# Antibody loops against a LysR-type helix-turn-helix domain

The target is an HTH lysR-type domain-containing protein from Actinomycetes.

Target sequence: MSLTALRVFRAVAEQGTFTTAAASLGYTQSAVSRQIAAIERVAGAELLERRRDGVRLTAAGRVVMRCAAVVLDEIDATARELSGLPGEAGTVRLG

Starting antibody Fv, numbered sequentially along each chain: VH: EVQLQQSGAELVRPGALVKLSCKASGFTFTSLDMHWVKQRPEQGLEWIGWIHPGNGNTIYDPRFRGKASITADTSSNTAYLQLSSLTSEDAAVYYCATDDESGVAPMVYWGQGTTLTVSA VL: DIQMTQSPSSLFASLGGKVTITCKASQDIDKNLAWFQHKPGKGPRLLIHYADELQPGIPSRFSGSGSGRDYSFSISNLEPEDIATYYCLQDLRGATFGGGTKLEIK

Structure prediction before any mutation:
């Protein structure tokens, strides 16, 4: 389960469509679709239910969304803390 | 059956403008990204940009900003590549390509290519 | 934008042998990498997507691997039909082809 896939999943869930999530991330719709397929494979379940007017979280999707929110917030907080250290640039490699 | 039918070969003068076409059939045109790719023997394949025909969003490689303009006409299921201010560097074969129906595999289907020649 | 560095630019190999081609991205592309085969007079052909997922109908002697910024593509049991130019493509953010590898078989 990659950080890219978690960020894409959160963006799709928050934005409600693959196309708006893609635009907000600067990705193609195909890259977004690929990352969603990858995280669903790891989870062993569909995390999003595709509907006429967009997507919504499944029960499994809500479980993963809670995890993604915590993980991504902690990683972002760590990156901010590291960028404040003397002699280090703002770029942090996490993974 | 997915098909991408490209317009015929073009012979144009330096400084002119050309518009190449790629007509799609066998899939929902508005649902998949359409890519344009330039091929020259010594420079290999170069990605120009893409369009998502359903919303008209485009992204370009920085080397083609100001040179290329990608549009789509959903009424005719046709994507277009416009090239402006042509020079000898623009002489190439140009391909259109689209992703598979699932959207996870990039550029599965390719047009036959359009040869562009630029001469005085 | 994301740069792709593909190595080597050309290869000579023997029938039945194995070759390996590498691509390095300028930033983490999280397996959003594809491999294409291109023969003269034909459009490119997708072989592998998502770093290691073989396309339907592509022989298992083609393989890919990698993660992060570093990716590899291999052909084992080389056949005459494998004479082609091979390209990697990142498609996480826009798309970028590698410089290509011309494969010749002697």
């Amino acid at each position: 389960m990659s950080l890219t896939a978690l960020r894409v999943f959160r963006a799709v869930a928050e934005q409600g469509t693959f196309t708006t999530a893609a635009a907000s991330l600067g990705y193609t719709q195909s890259a977004v679709s690929r990352q969603i397929a990858a995280i669903e494979r790891v989870a062993g379940a569909e995390l999003l239910e595709r509907r006429r007017d967009g997507v919504r979280l499944t029960a499994a999707g809500r479980v993963v969304m809670r995890c993604a929110a915590v993980v991504l917030d902690e990683i972002d907080a760590t990156a901010r803390e590291l960028s404040g250290l003397p002699g280090e640039a703002g770029t942090v490699r996490l993974g | 059956e997915v098909q991408l039918q490209q317009s015929g070969a073009e012979l144009v003068r330096p400084g002119a403008l050309v518009k190449l076409s790629c007509k799609a059939s066998g899939f929902t045109f508005t649902s998949l990204d359409m890519h344009w790719v330039k091929q020259r023997p010594e420079q290999g394949l170069e990605w120009i940009g893409w369009i998502h025909p359903g919303n008209g969003n485009t992204i370009y490689d920085p080397r083609f900003r100001g040179k290329a303009s990608i549009t789509a006409d959903t009424s005719s299921n046709t994507a277009y590549l416009q090239l402006s201010s042509l020079t000898s560097e623009d002489a190439a074969v140009y391909y259109c390509a689209t992703d598979d129906e699932s959207g996870v595999a990039p550029m599965v289907y390719w047009g036959q290519g359009t040869t562009l020649t630029v001469s005085a | 934008d994301i740069q792709m560095t593909q190595s080597p630019s050309s290869l000579f190999a023997s029938l039945g042998g194995k070759v390996t081609i590498t691509c390095k991205a300028s930033q983490d592309i999280d397996k959003n990498l594809a491999w294409f085969q291109h023969k003269p007079g034909k459009g490119p052909r997708l072989l592998i997507h998502y770093a290691d997922e073989l396309q339907p109908g592509i022989p298992s002697r083609f393989s890919g691997s990698g993660s992060g910024r570093d990716y590899s593509f291999s052909i084992s049991n080389l056949e005459p039909e494998d004479i082609a130019t091979y390209y990697c493509l990142q498609d996480l953010r826009g798309a970028t082809f590698g410089g290509g590898t011309k494969l010749e078989i002697k």

All structures and binding effects here are computed judgments of a modelled interface, not measurements.

## CDR-H3 and the light-chain loops

What happens when heavy-chain Ser102→Lys joins light-chain Asn32→Asp and Leu92→Tyr? Ser102 has no stable contact, Asn32 hydrogen-bonds to target Arg34, and Leu92 rests against target Tyr27.

The mutant is predicted to weaken binding, so the starting design remains the running best. No reliable bound arrangement emerges. Asp might seem a natural partner for arginine, but its effect cannot be separated from the other replacements.

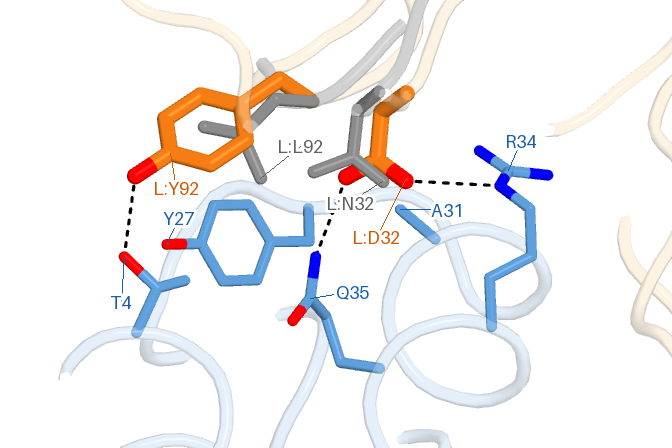
Light-chain Leu92→Tyr and Asn32→Asp near target Tyr27 and Arg34, with old side chains gray, new ones orange and target residues blue. Here and below, any dashes link polar atoms that lie close in one sampled model; some don't hold up in repeat predictions, and the text doesn't count them.

How do heavy-chain Val104→Leu and light-chain Arg93→Lys fare? Val104 lies against target Arg34 and hydrogen-bonds to it through the backbone, while Arg93 bonds to the backbone of target Leu25 and Gly26.

The pair is predicted to be advantageous and becomes the running best. Leu104 keeps the Arg34 contacts and also reaches target Ser33, while Lys93 trades arginine's bonds for contact with target Tyr27. Broader packing may explain the gain, though either replacement could be responsible.

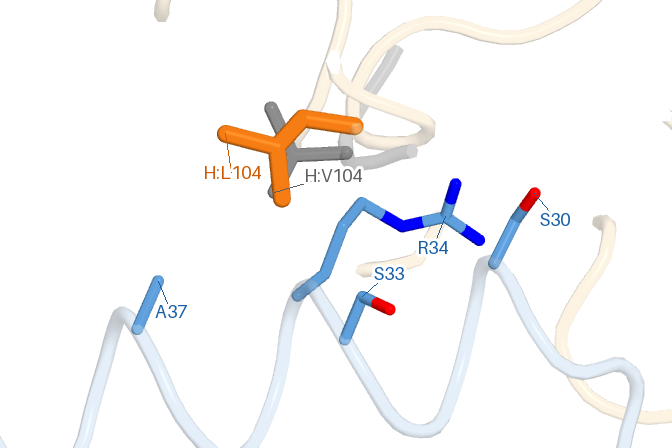
Heavy-chain Val104→Leu beside target Ser33 and Arg34.

What if heavy-chain Leu104→Val accompanies light-chain Leu92→Tyr? Leu104 covers target Ser33 and Arg34, and Leu92 touches target Tyr27.

This is predicted to be severely damaging and is dropped. The model finds no convincing placement. Because valine worked in the starting design and Tyr92 also featured in the first mutant, suspicion falls on the bulky ring, although it is never tested alone.

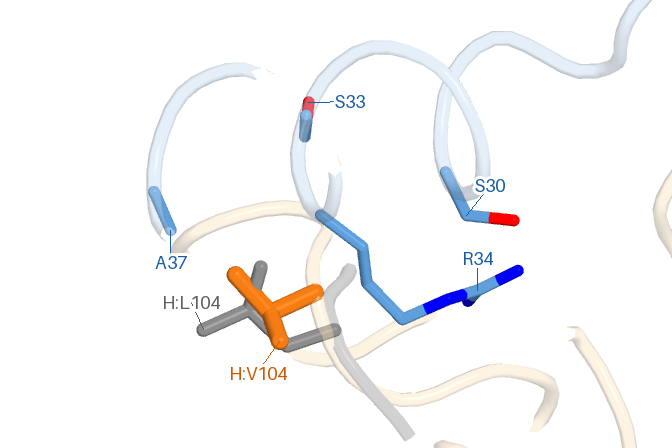
Heavy-chain Leu104→Val beside target Ser33 and Arg34.

What follows from heavy-chain Trp50→Gln and Leu104→Asp with light-chain Asn32→Trp? Trp50 contacts target Thr28, while Leu104 and Asn32 both engage target Arg34.

Predicted binding weakens greatly, and the running best stands. The complex cannot be modelled with confidence. Losing nonpolar surface while crowding a small polar site is a plausible cause.

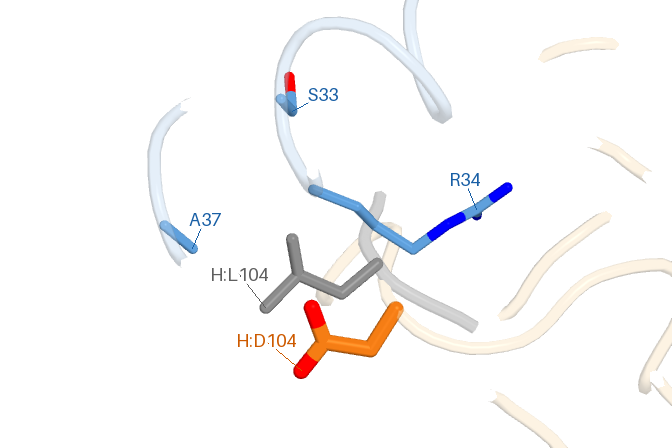
Heavy-chain Leu104→Asp near target Ser33, Arg34 and Ala37.

## The stretch from Tyr27 to Ser30, and its surroundings

What do heavy-chain Gly103→Lys and Met107→Phe do? The Gly103 backbone hydrogen-bonds to target Ser30, and Met107 has no lasting contact.

They are predicted to strengthen binding and enter the running best. Lys103 preserves the backbone bond, Phe107 stays off the target, and heavy-chain Trp50 loses contact with target Thr28. These contacts do not explain the gain, which might come from a better-supported loop.

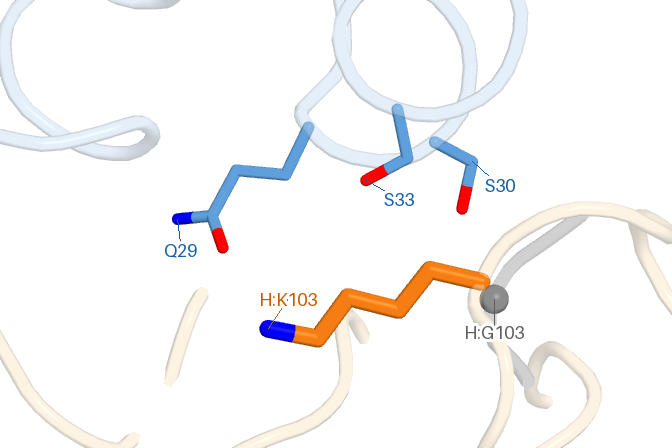
Heavy-chain Gly103→Lys near target Gln29, Ser30 and Ser33.

What is the effect of light-chain Leu92→Val alone? Leu92 now both lies against target Tyr27 and shares a backbone-to-backbone hydrogen bond with target Thr28.

The replacement is predicted to be damaging and is not kept. Val92 retains these contacts, and heavy-chain Lys103 even gains one with target Gln29. The shorter, β-branched side chain may simply fill the space beside Tyr27 less well.

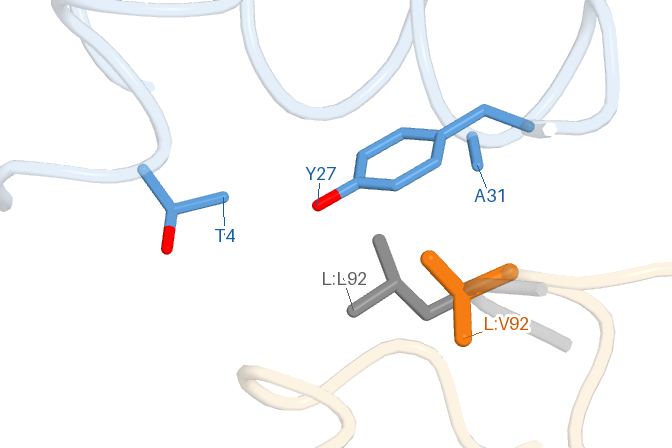
Light-chain Leu92→Val among target Thr4, Tyr27 and Ala31.

How does the light chain respond to Tyr50→Phe with Gly94→Leu? Tyr50 leans on target Arg34, and Gly94 grazes target Gly26 and Thr28.

The mutant is predicted to weaken binding and is set aside. Phe50 makes no persistent contact, and Leu94 only brushes Thr28. Lost packing against Arg34 may be the cost, but neither replacement is isolated here.

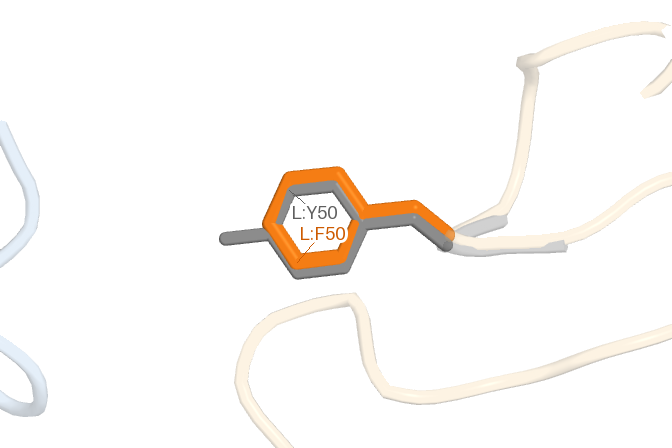
Light-chain Tyr50→Phe, with the old binder laid onto the new pose and no target residue close enough to draw.

Does heavy-chain Ser31→Tyr matter, given that this CDR-H1 serine only skims target Gln29?

It is predicted to be tolerated, with no clear change, so the running best keeps serine. Tyr31 remains just as marginal, although heavy-chain Lys103 gains a hydrogen bond to Gln29. The position probably lies too far out for added bulk to count.

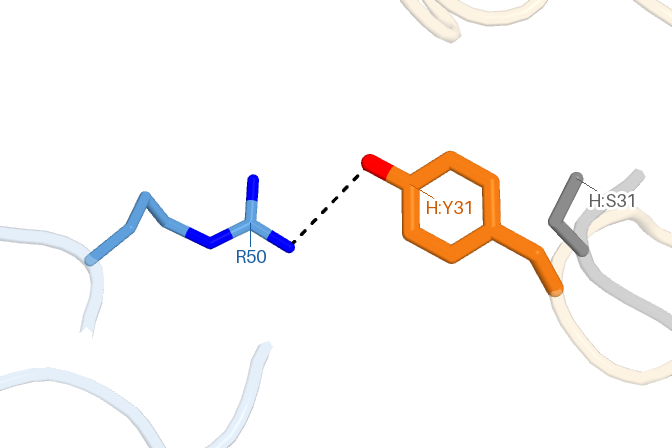
Heavy-chain Ser31→Tyr, shown with target Arg50.

## Around Arg34 and the neighboring loops

What comes of light-chain Asn32→Gln, which lengthens an amide that hydrogen-bonds to target Arg34?

Binding is predicted to weaken, so asparagine stays. Gln32 has only glancing contact with target Ala31, Arg34 and Gln35. The backbone bonds from heavy-chain Lys103 to target Ser30 and from light-chain Leu92 to target Thr28 also disappear. The extra methylene probably misplaces the amide and shifts the surrounding fit.

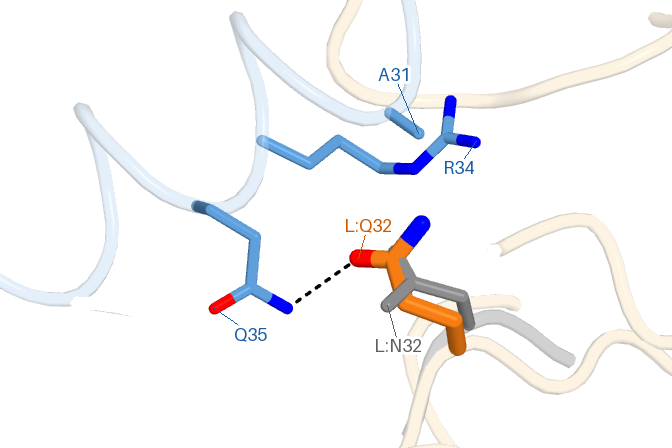
Light-chain Asn32→Gln beside target Ala31, Arg34 and Gln35.

What about heavy-chain Asp99→Glu with light-chain Asp30→Gln and Tyr50→Phe? Asp99 hydrogen-bonds to target Ser30. Asp30 bonds to target Ser2 and Gln35 and touches Thr4, while Tyr50 sits against target Arg34.

The combination is predicted to be advantageous and becomes the running best. Glu99 keeps the Ser30 bond, and this time Phe50 holds on to Arg34. Gln30 gives up Ser2 but contacts Thr4, packs against and hydrogen-bonds to target Tyr27, and makes a backbone hydrogen bond with Gln35.

Elsewhere, heavy-chain Leu104 reaches target Ala37 and light-chain Asn32 reaches target Ala31, while heavy-chain His52 loses a bond to target Gln29. The fit appears closer overall, though no single replacement can take the credit.

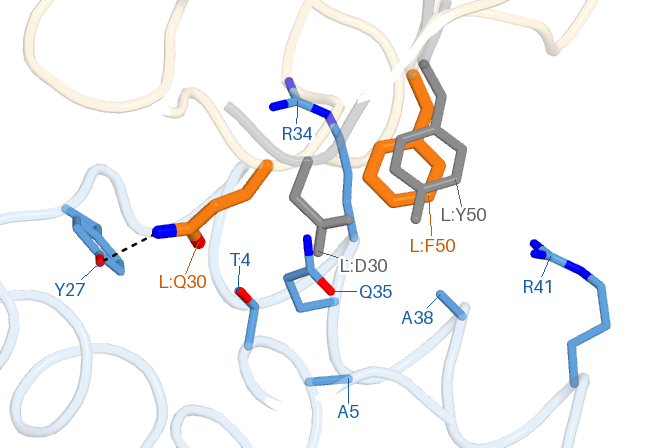
Light-chain Asp30→Gln and Tyr50→Phe with target Thr4, Tyr27, Arg34, Gln35 and Ala38.

How does light-chain Gly94→Leu fare by itself, where glycine just brushes target Thr28?

It is predicted to strengthen binding and joins the running best. Leu94 is equally peripheral, so contacts offer no explanation. Replacing glycine may stiffen CDR-L3, but since this replacement also belonged to an unfavorable pair, any benefit may depend on its background.

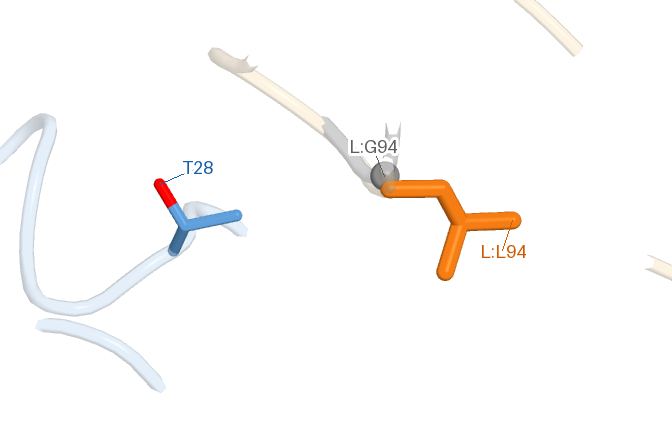
Light-chain Gly94→Leu near target Thr28.

What does light-chain His49→Arg do at a framework position with no regular target contact?

It is predicted to be strongly damaging and is discarded. Arg49 gains no stable contact, and heavy-chain Lys103 loses its backbone bond to target Ser30. A long, positive side chain near target Arg34 could repel it or disturb the adjacent loops.

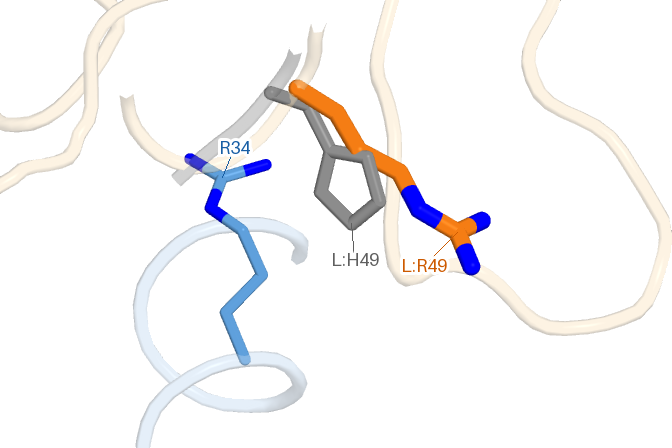
Light-chain His49→Arg near target Arg34.

## Side chains facing Tyr27 and the Arg34 helix

What results from light-chain Phe50→Met and Leu92→Ala? Phe50 spans target Arg34 and Ala38, while Leu92 meets target Tyr27 and Thr28.

The pair is predicted to weaken binding sharply and is not adopted. No dependable bound structure is found. Exchanging a flat ring for a flexible chain while trimming leucine probably removes too much close packing.

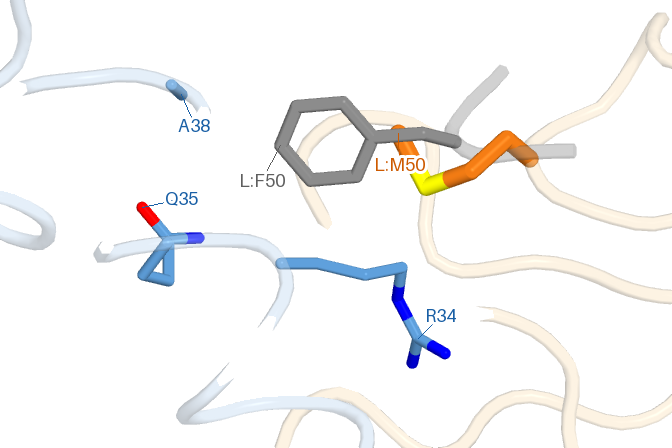
Light-chain Phe50→Met near target Arg34, Gln35 and Ala38.

How does heavy-chain Leu104→Gly combine with light-chain Gln30→Thr and Asp91→Glu? Leu104 covers target Ser33, Arg34 and Ala37, and Gln30 engages target Thr4, Tyr27 and Gln35. Asp91 forms a salt bridge with Arg34 and a backbone hydrogen bond with target Thr28.

The predicted damage is large, leaving the running best unchanged. The mutant has no trustworthy binding mode. Glycine removes a packing side chain, threonine shortens the reach, and glutamate may misplace the charge, so any could contribute.

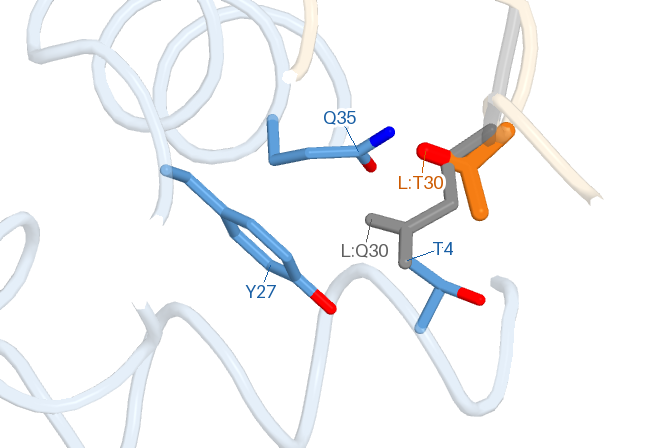
Light-chain Gln30→Thr near target Thr4, Tyr27 and Gln35, with the mutant laid onto the earlier design's pose.

What happens with heavy-chain Leu104→Asp and light-chain Gln30→Ile and Leu92→Lys? Leu104 lies along the target's Arg34 helix, while Gln30 and Leu92 both contact target Tyr27.

This mutant is predicted to be heavily damaging and is not carried forward. Its placement on the target is uncertain. Charges at packing positions and the loss of the Gln30 amide are plausible causes.

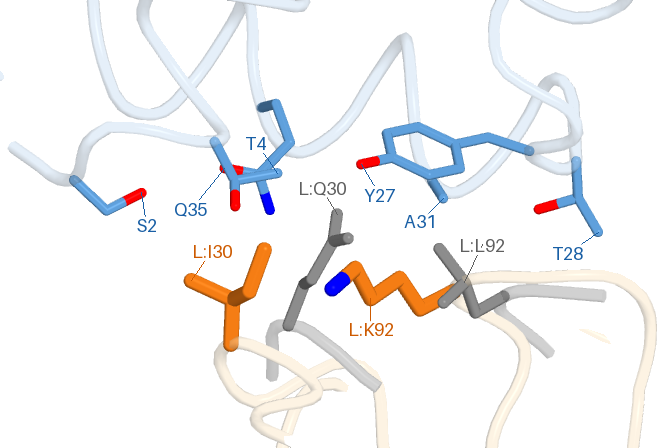
Light-chain Gln30→Ile and Leu92→Lys near target Thr4, Tyr27, Thr28 and Gln35.

## What the target wants

The best design overall carries heavy-chain Asp99→Glu, Gly103→Lys, Val104→Leu and Met107→Phe, with light-chain Asp30→Gln, Tyr50→Phe, Arg93→Lys and Gly94→Leu. It is predicted to bind far better than the start, with a moderately confident interface.

Its sequence is: VH: EVQLQQSGAELVRPGALVKLSCKASGFTFTSLDMHWVKQRPEQGLEWIGWIHPGNGNTIYDPRFRGKASITADTSSNTAYLQLSSLTSEDAAVYYCATEDESKLAPFVYWGQGTTLTVSA VL: DIQMTQSPSSLFASLGGKVTITCKASQDIQKNLAWFQHKPGKGPRLLIHFADELQPGIPSRFSGSGSGRDYSFSISNLEPEDIATYYCLQDLKLATFGGGTKLEIK

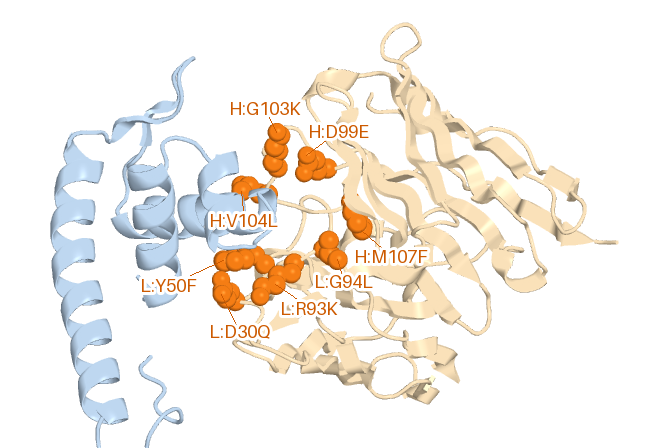
The final complex, with the target pale blue, the binder pale orange and side chains that differ from the start as orange spheres.

The predictions favor surrounding target Arg34 with mixed chemistry: an acid at light-chain 91, a short amide at light-chain 32, an aromatic ring at light-chain 50 and leucine at heavy-chain 104. Around target Tyr27, they favor light-chain Leu92, flanked by Gln30 and Lys93. Heavy-chain Glu99 and the Lys103 backbone hold target Ser30, while light-chain Glu53 pairs with target Arg41. Light-chain Leu94 appears to help indirectly.

Single replacements argue against glutamine at light-chain 32, valine at light-chain 92 and arginine at light-chain 49. Less certainly, because they appear only in combinations, the predictions also disfavor tyrosine, alanine or lysine at light-chain 92, and aspartate or glycine at heavy-chain 104.